A minibinder against the pEK499-p136 HEPN domain-containing protein

A helical phenylalanine offered the site's most distinctive contact: in the starting model, the binder lay against its ring and also hydrogen-bonded to its backbone. It belongs to the pEK499-p136 HEPN domain-containing protein from unclassified Candidatus Micrarchaeota, the target of a 92-residue minibinder. All structures and binding effects described here were computed, and none was measured.

Target sequence, possibly a single domain: MKKHERKTDQELFQQLVLEFHGLRGVRFLSIITHLYVNYFVNELVCREFKHPEKVIDDKDLGEFNNKLSLLKARGFFDGQKELEKNVELLTRIRNYYAHNITSKGLPMEVSDRVKELKALPEFKNEKKGFFAPFLYGNELEDLFRVHAIQTILVLAKEARS

Starting binder: MDYAKVSKKIKPKVREKLKDYGLENADIVLVFFVDDDGNNRLLIMVIEKDENGKPVEKVSMIKKIDEEELEEEKGLEDLAEDFEKVLKEKLG

Folding the sequences together gives this model.
């Protein structure tokens, strides 16, 4: 059980390569990204709260933004402001598309938020070849992929700690 | 090291080994990274889409590398031979 419950950083990375392989468009990228962000936010809630089911399974507290607010209130993001900003931006991008199902292309509200995504300090010295699987030639989509992957990897690392 | 240039040399050699396993049309993904001990590593992933269009990893290999050796033909051939051993083990 324990050895099958924990993905190594390598296993998660390879899973993300597969998940994003051939996937284009910020709309679909944001939906896939949120699945992983929400999963690891739930893992963080399980780590940070004595009774995590009273958060996760609650009708109101279990909403993603409420879980995120609880983690903020507990100080989880203290000293990790880029991570916090990225999670908020990724969430706003996904929520935009969830509420605007007829939106075409890349509206300014989305493109501006993509441009605000930050490279996380954990990856400032990483080889450029590390993110090569996520570079498809569209500047904004590639920016989204790289920063989404960084955000997911850091959340996963924090959830294991 | 020029990772794009080296990748263009690695992929044909990997594809040649994949022919015997019916994977000659698979996507080859290369990732260069540094492990926790400071060693240069290369991940090779071979990806095909299943009947529903979902990407599936058919085989992968992670190998400690010397980047200078990969700029030479013998290093590229040795890498391809190591990859073929993994193919035999996993798919043979």
């Amino acid at each position: 059980m324990k050895k099958h419950e924990r993905k190594t950083d390598q296993e998660l990375f390879q899973q993300l390569v597969l998940e994003f392989h051939g996937l284009r468009g910020v709309r679909f990228l944001s939906i896939i990204t949120h699945l992983y962000v929400n999963y690891f936010v739930n893992e963080l809630v399980c780590r940070e709260f004595k009774h995590p089911e009273k958060v996760i399974d609650d009708k109101d507290l279990g909403e993603f933004n409420n879980k995120l607010s609880l983690l903020k209130a507990r100080g989880f993001f203290d000293g990790q402001k880029e991570l916090e900003k990225n999670v908020e931006l990724l969430t706003r991008i996904r929520n935009y598309y969830a509420h605007n199902i007829t939106s075409k292309g890349l509206p300014m509200e989305v493109s501006d938020r993509v441009k605000e995504l930050k490279a996380l300090p954990e990856f400032k010295n990483e080889k450029k070849g590390f993110f090569a699987p996520f570079l498809y030639g569209n500047e904004l989509e590639d920016l989204f992929r790289v920063h989404a992957i960084q955000t997911i990897l850091v959340l996963a690392k924090e959830a294991r700690s | 090291m020029d990772y794009a240039k080296v990748s263009k040399k690695i992929k044909p050699k990997v594809r040649e080994k994949l022919k015997d396993y019916g994977l000659e049309n698979a996507d080859i993904v290369l990732v260069f990274f540094v492990d926790d001990d400071g060693n240069n590593r290369l991940l090779i992933m071979v990806i095909e889409k299943d009947e529903n269009g979902k990407p599936v990893e058919k085989v992968s290999m992670i190998k400690k590398i010397d980047e200078e050796e990969l700029e030479e033909e013998k290093g590229l051939e040795d890498l391809a031979e190591d990859f073929e051993k993994v193919l035999k083990e996993k798919l043979g």

That phenylalanine, Phe130, met the binder's first strand, while the second and third strands faced the target from Gln10 to His21. Below, substituted positions belong to the binder and the residues they touch to the target. Each candidate was made from, and compared with, the best design so far.

1. The first candidate had asparagine in place of Met45 and alanine in place of Ile47. On the second strand, Met45 had rested against Gln14, Val17 and Leu18, and Ile47 against Leu18 and His21. The modelled interface deteriorated sharply, and no reliable binding arrangement emerged. The shorter side chains probably left this largely nonpolar patch uncovered.

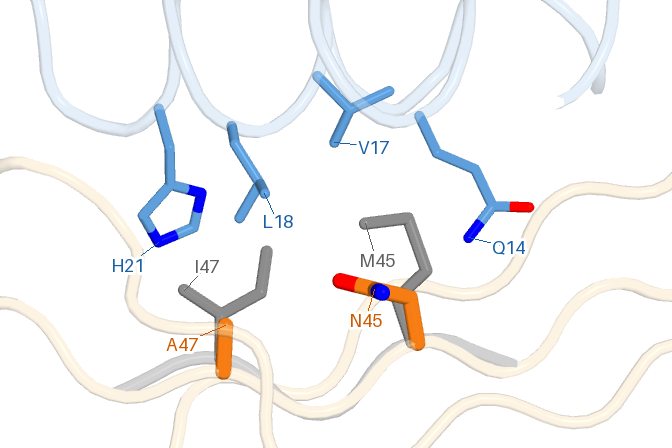
Asn45 and Ala47, laid onto the earlier pose near target Gln14, Val17, Leu18 and His21, with old side chains gray, new ones orange and target residues blue. These views use one predicted model apiece and draw its polar contacts as dashes; the description keeps to bonds found in a majority of the models.

2. Alanine in place of Val29, which had contacted Pro133, came with methionine in place of Leu43, which had contacted Gln14. This candidate was expected to be a much weaker binder. Met43 still met Gln14, but Ala29 only grazed Val17. Lost cover over Pro133 may have outweighed gains elsewhere, including a salt bridge from binder Asp36 to target Arg6.

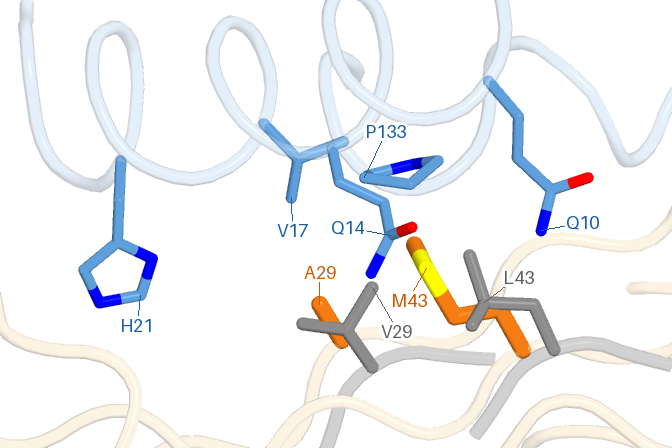
Ala29 and Met43 with target Gln14, Val17 and Pro133.

3. Threonine was put in place of Val34 and aspartate in place of Asn40. The valine had leaned on Lys127, and the asparagine had hydrogen-bonded to it. The modelled interface improved, and both substitutions were kept. Asp40 formed a salt bridge with Lys127, Thr34 brushed Glu126 and Lys127, and binder Phe32 added a backbone hydrogen bond to Gly129. Pairing the lysine's positive charge plausibly contributed.

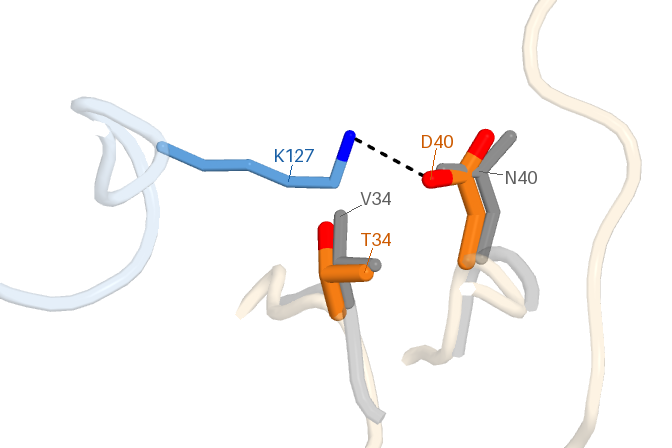
Thr34 and Asp40 beside target Lys127.

4. This candidate carried histidine in place of Phe33, a partner of Phe130, and phenylalanine in place of Met45, which covered Gln14, Val17 and Leu18. Much weaker binding was expected. His33 retained Phe130 and hydrogen-bonded to Glu126, but Phe45 missed Leu18, and binder Glu57 lost its hydrogen bond to Gln14. A rigid ring may fit here less well than flexible methionine, although the histidine could also be responsible.

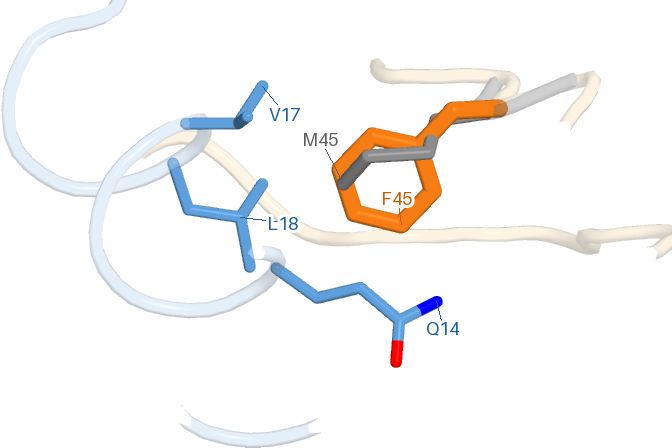
Phe45 opposite target Gln14, Val17 and Leu18.

5. Phenylalanine in place of Asp27 was combined with glycine in place of Ser60. Asp27 had lain against His21 and hydrogen-bonded to it, whereas Ser60 had scarcely reached Gln14. The modelled interface deteriorated greatly, leaving the binder's position uncertain. Phenylalanine cannot supply that hydrogen bond, and glycine may have loosened the third strand.

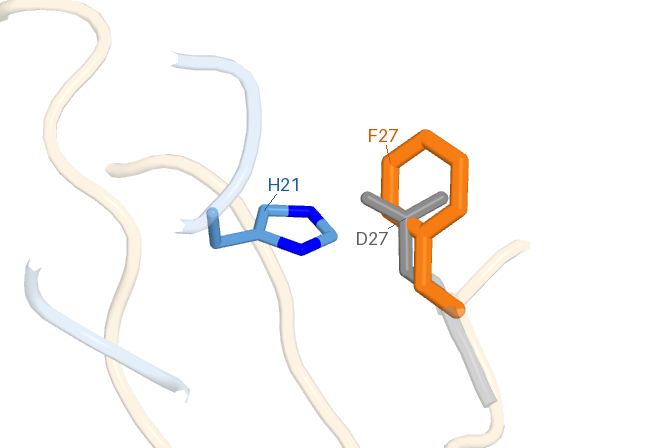
Phe27 beside target His21.

6. Glutamate was tried in place of Thr34, which lightly touched Glu126 and Lys127. The modelled interface was essentially unchanged, and threonine stayed. Glu34 made equally faint contacts and formed no salt bridge, which may explain why its charge brought no benefit.

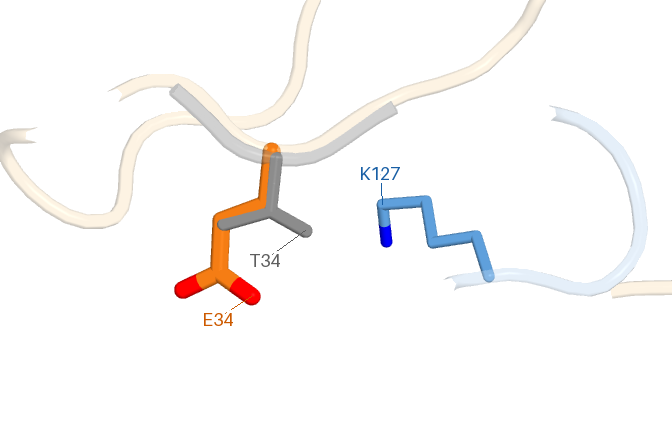
Glu34 near target Lys127.

7. On the third strand, tyrosine went in place of Ser60, at the fringe of Gln14, and asparagine in place of Ile62, which sat against Gln10. The candidate was expected to be a stronger binder and became the best design so far. Tyr60 lay against Gln14, and Asn62 added a hydrogen bond to its contact with Gln10, though binder Met45 slipped off Leu18. Greater reach and an amide partner both seem suited to these glutamines, but their effects were not separated.

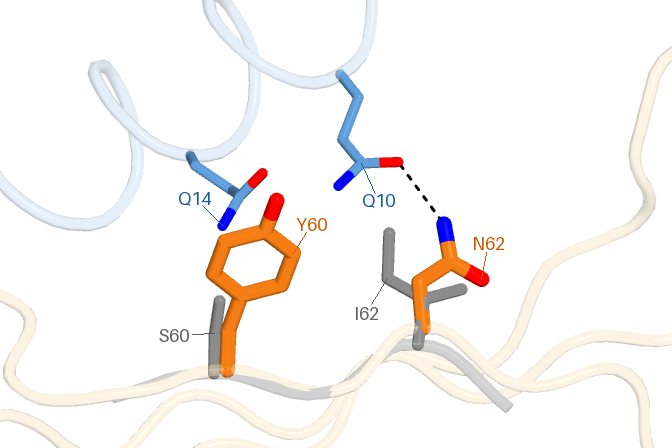
Tyr60 and Asn62 with target Gln14 and Gln10.

8. Leucine was introduced in place of both Val31 and Phe33. Val31 had contacted Phe13, Phe130 and Pro133, and Phe33 had adjoined Phe130. The modelled interface deteriorated severely, with no dependable placement of the binder. Both positions stayed hydrophobic, suggesting that shape matters against this aromatic patch.

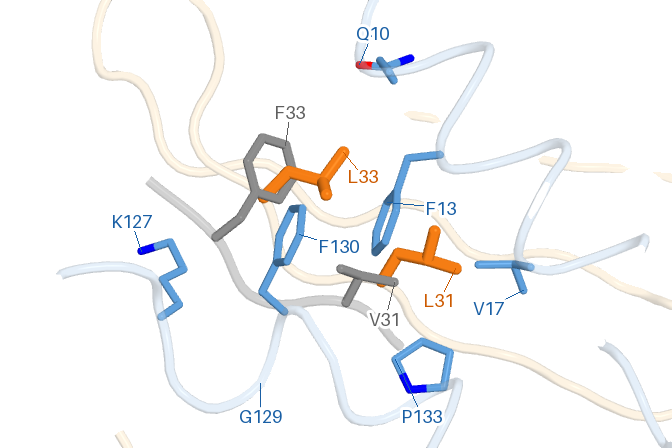
Leu31 and Leu33 near target Phe13, Phe130 and Pro133.

9. Serine in place of Glu67 altered a second-helix residue that had formed a salt bridge with Lys127. A much weaker binder was expected. Ser67 made no stable contact, the binder shifted, and its Tyr3 lost a hydrogen bond to Lys127. The glutamate had probably helped hold the lysine among its other partners.

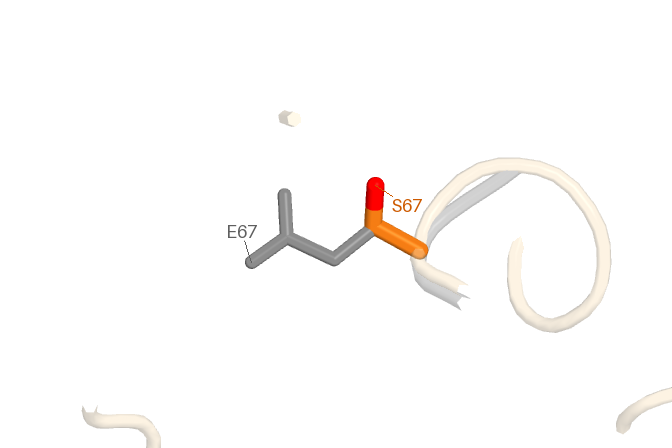
Ser67, with the old binder laid onto the new pose and no target residue close enough to draw.

10. Histidine in place of Tyr3 accompanied phenylalanine in place of Ile47. Tyr3 had hydrogen-bonded to Lys127 and touched both it and Gly129; Ile47 had covered Leu18 and His21. The modelled interface deteriorated substantially. His3 kept only its packing against Lys127. Phe47 retained both neighbours, but binder Glu57 lost Leu18 as Met45 regained it. Histidine's shorter reach, crowding by phenylalanine, or both could be responsible.

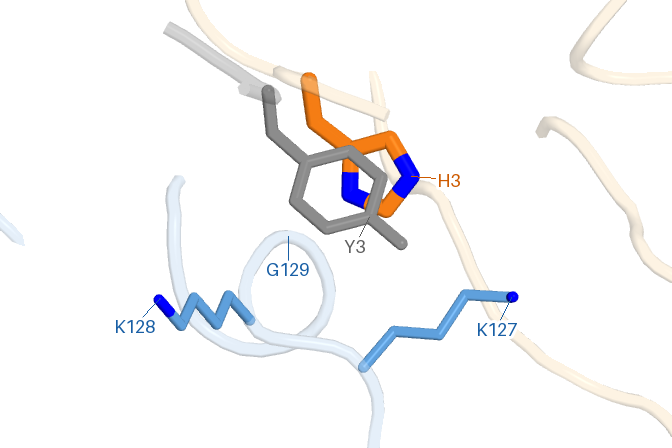
His3 with target Lys127, Lys128 and Gly129.

11. This candidate had tyrosine in place of Leu30, which skirted Gly129, Ala132 and Pro133, and isoleucine in place of Met45, then against Gln14 and Val17. It was expected to be a far weaker binder, and no trustworthy complex was obtained. Tyrosine's bulk or isoleucine's branching may have disturbed the fit, but there were no contacts to confirm either.

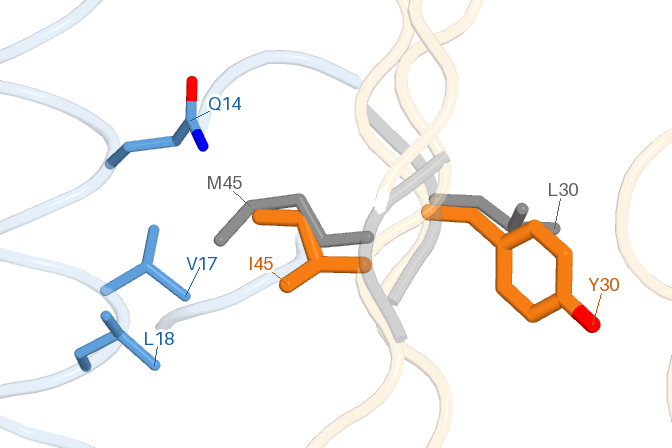
Tyr30 and Ile45, with target Gln14, Val17 and Leu18.

12. Phenylalanine in place of Asp27, the hydrogen-bond partner of His21, was now paired with tryptophan in place of Phe33, which abutted Phe130. The modelled interface deteriorated. The binder moved, and Phe27 met Leu18 and His21 without the hydrogen bond. Trp33 only skimmed Phe130 and nearby charged residues, and binder Tyr3 lost its hydrogen bond to Lys127. The larger rings may have prevented close seating.

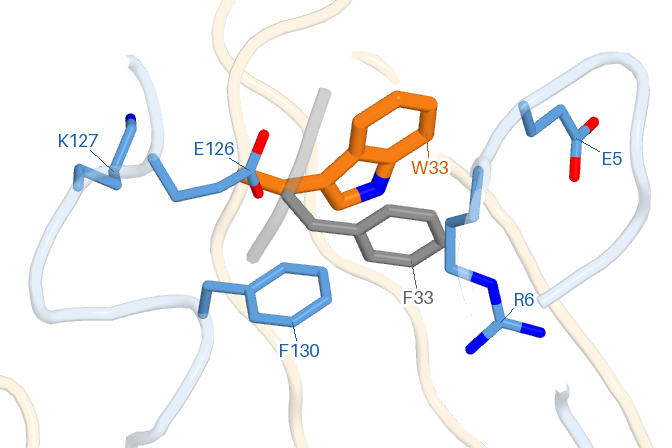
Trp33 among target Glu5, Arg6, Glu126, Lys127 and Phe130.

13. Histidine was tested in place of Phe32, which rested on Gly129 and made backbone hydrogen bonds to Gly129 and Phe130. The candidate was expected to be a weaker binder. His32 preserved these contacts and reached Lys127, but binder Tyr3 lost that lysine and Asp40 no longer packed against it. The phenyl ring may therefore help organize the residues around Lys127.

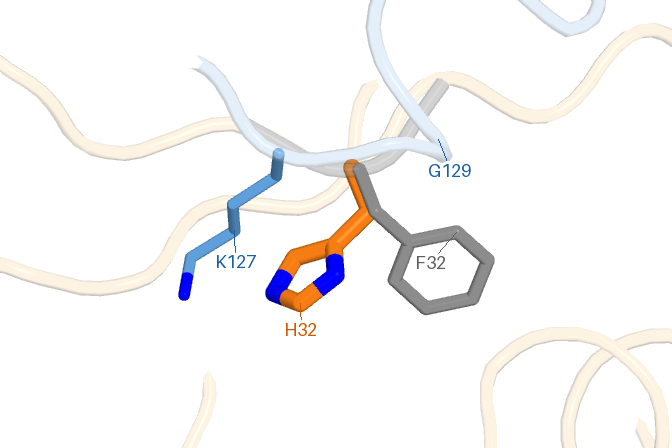
His32 beside target Lys127 and Gly129.

14. Alanine was put in place of both Val29, against Pro133, and Met45, against Gln14 and Val17. The modelled interface deteriorated drastically, and the binder could not be placed with confidence. Trimming both side chains presumably removed too much nonpolar contact.

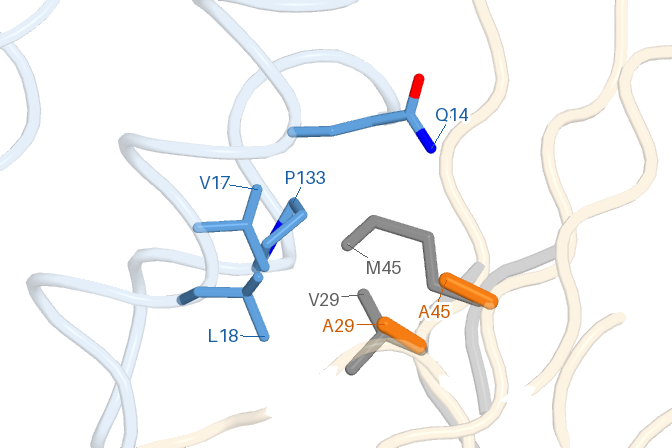
Ala29 and Ala45, laid onto the earlier pose near target Gln14, Val17, Leu18 and Pro133.

15. Leucine went in place of both Phe32 and Phe33. The former had touched Gly129 and bonded to the backbone there and at Phe130; the latter had met the Phe130 side chain. Much weaker binding was expected. Leu33 still reached Phe130, but Leu32 kept only the backbone bond to Phe130, and binder Tyr3 again lost Lys127. Flat rings seem to support this region better than branched chains.

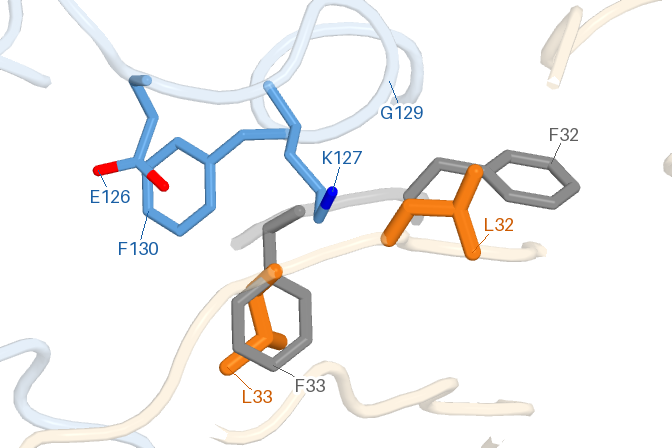
Leu32 and Leu33 with target Glu126, Lys127, Gly129 and Phe130.

16. Valine in place of Thr34 restored the starting residue at a position just touching Glu126 and Lys127. The modelled interface deteriorated, even though Val34 made firmer contact with Lys127. The contacts do not explain this, but glutamate's earlier tolerance suggests that these charged surroundings prefer a polar side chain.

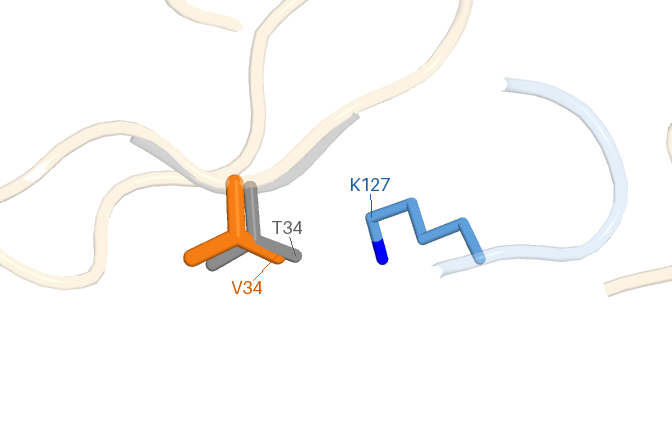
Val34 beside target Lys127.

17. Phenylalanine was put in place of Val31, which contacted Phe13, Phe130 and Pro133. This candidate was expected to be a stronger binder and was retained. Phe31 kept those partners and extended to Val17 and Phe134, while binder Thr34 gained a hydrogen bond involving the backbone with Glu126 and Met45 recovered Leu18. The ring probably filled an aromatic hollow that valine had only partly occupied.

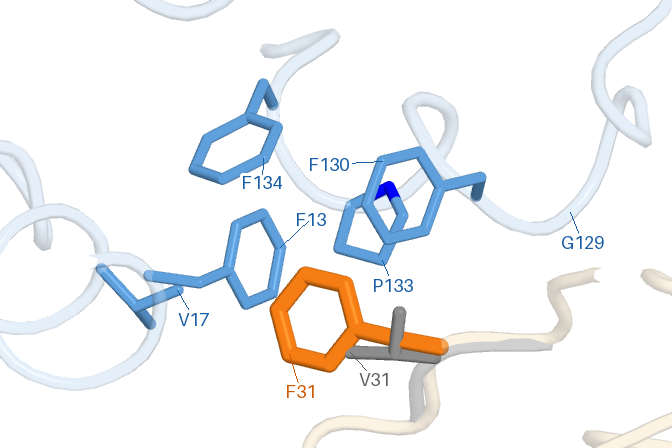
Phe31 among target Phe13, Val17, Phe130, Pro133 and Phe134.

Candidate 17 was the best design overall, carrying Phe31, Thr34, Asp40, Tyr60 and Asn62. It was expected to be a much stronger binder than the starting design, and its interface was modelled with confidence.

Final binder: MDYAKVSKKIKPKVREKLKDYGLENADIVLFFFTDDDGNDRLLIMVIEKDENGKPVEKVYMNKKIDEEELEEEKGLEDLAEDFEKVLKEKLG

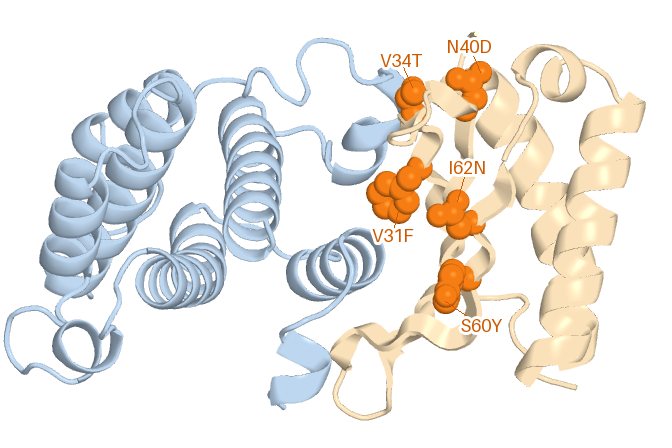
The final complex, with the target pale blue, the binder pale orange and side chains that differ from the start as orange spheres.

The predictions favor a binder whose first strand pairs with the target backbone at Gly129 and Phe130 and carries phenylalanine at positions 31, 32 and 33. The ring at 31 sits in the aromatic cluster, with binder Val29 covering target Pro133 nearby. Around target Lys127, they favor acidic residues at 40 and 67, tyrosine at 3 and a polar residue at 34. Across the target's Gln10 to His21 face, they favor methionine at 45, isoleucine at 47, tyrosine at 60 and hydrogen-bonding side chains at 27, 57 and 62.

The clearest substitutions to avoid, each tested alone, were serine at 67, histidine at 32 and valine at 34. Shrinking Val29 and replacing Asp27, Phe33, Met45 or Ile47 were also disfavored, though only in paired substitutions, so their individual costs remain uncertain.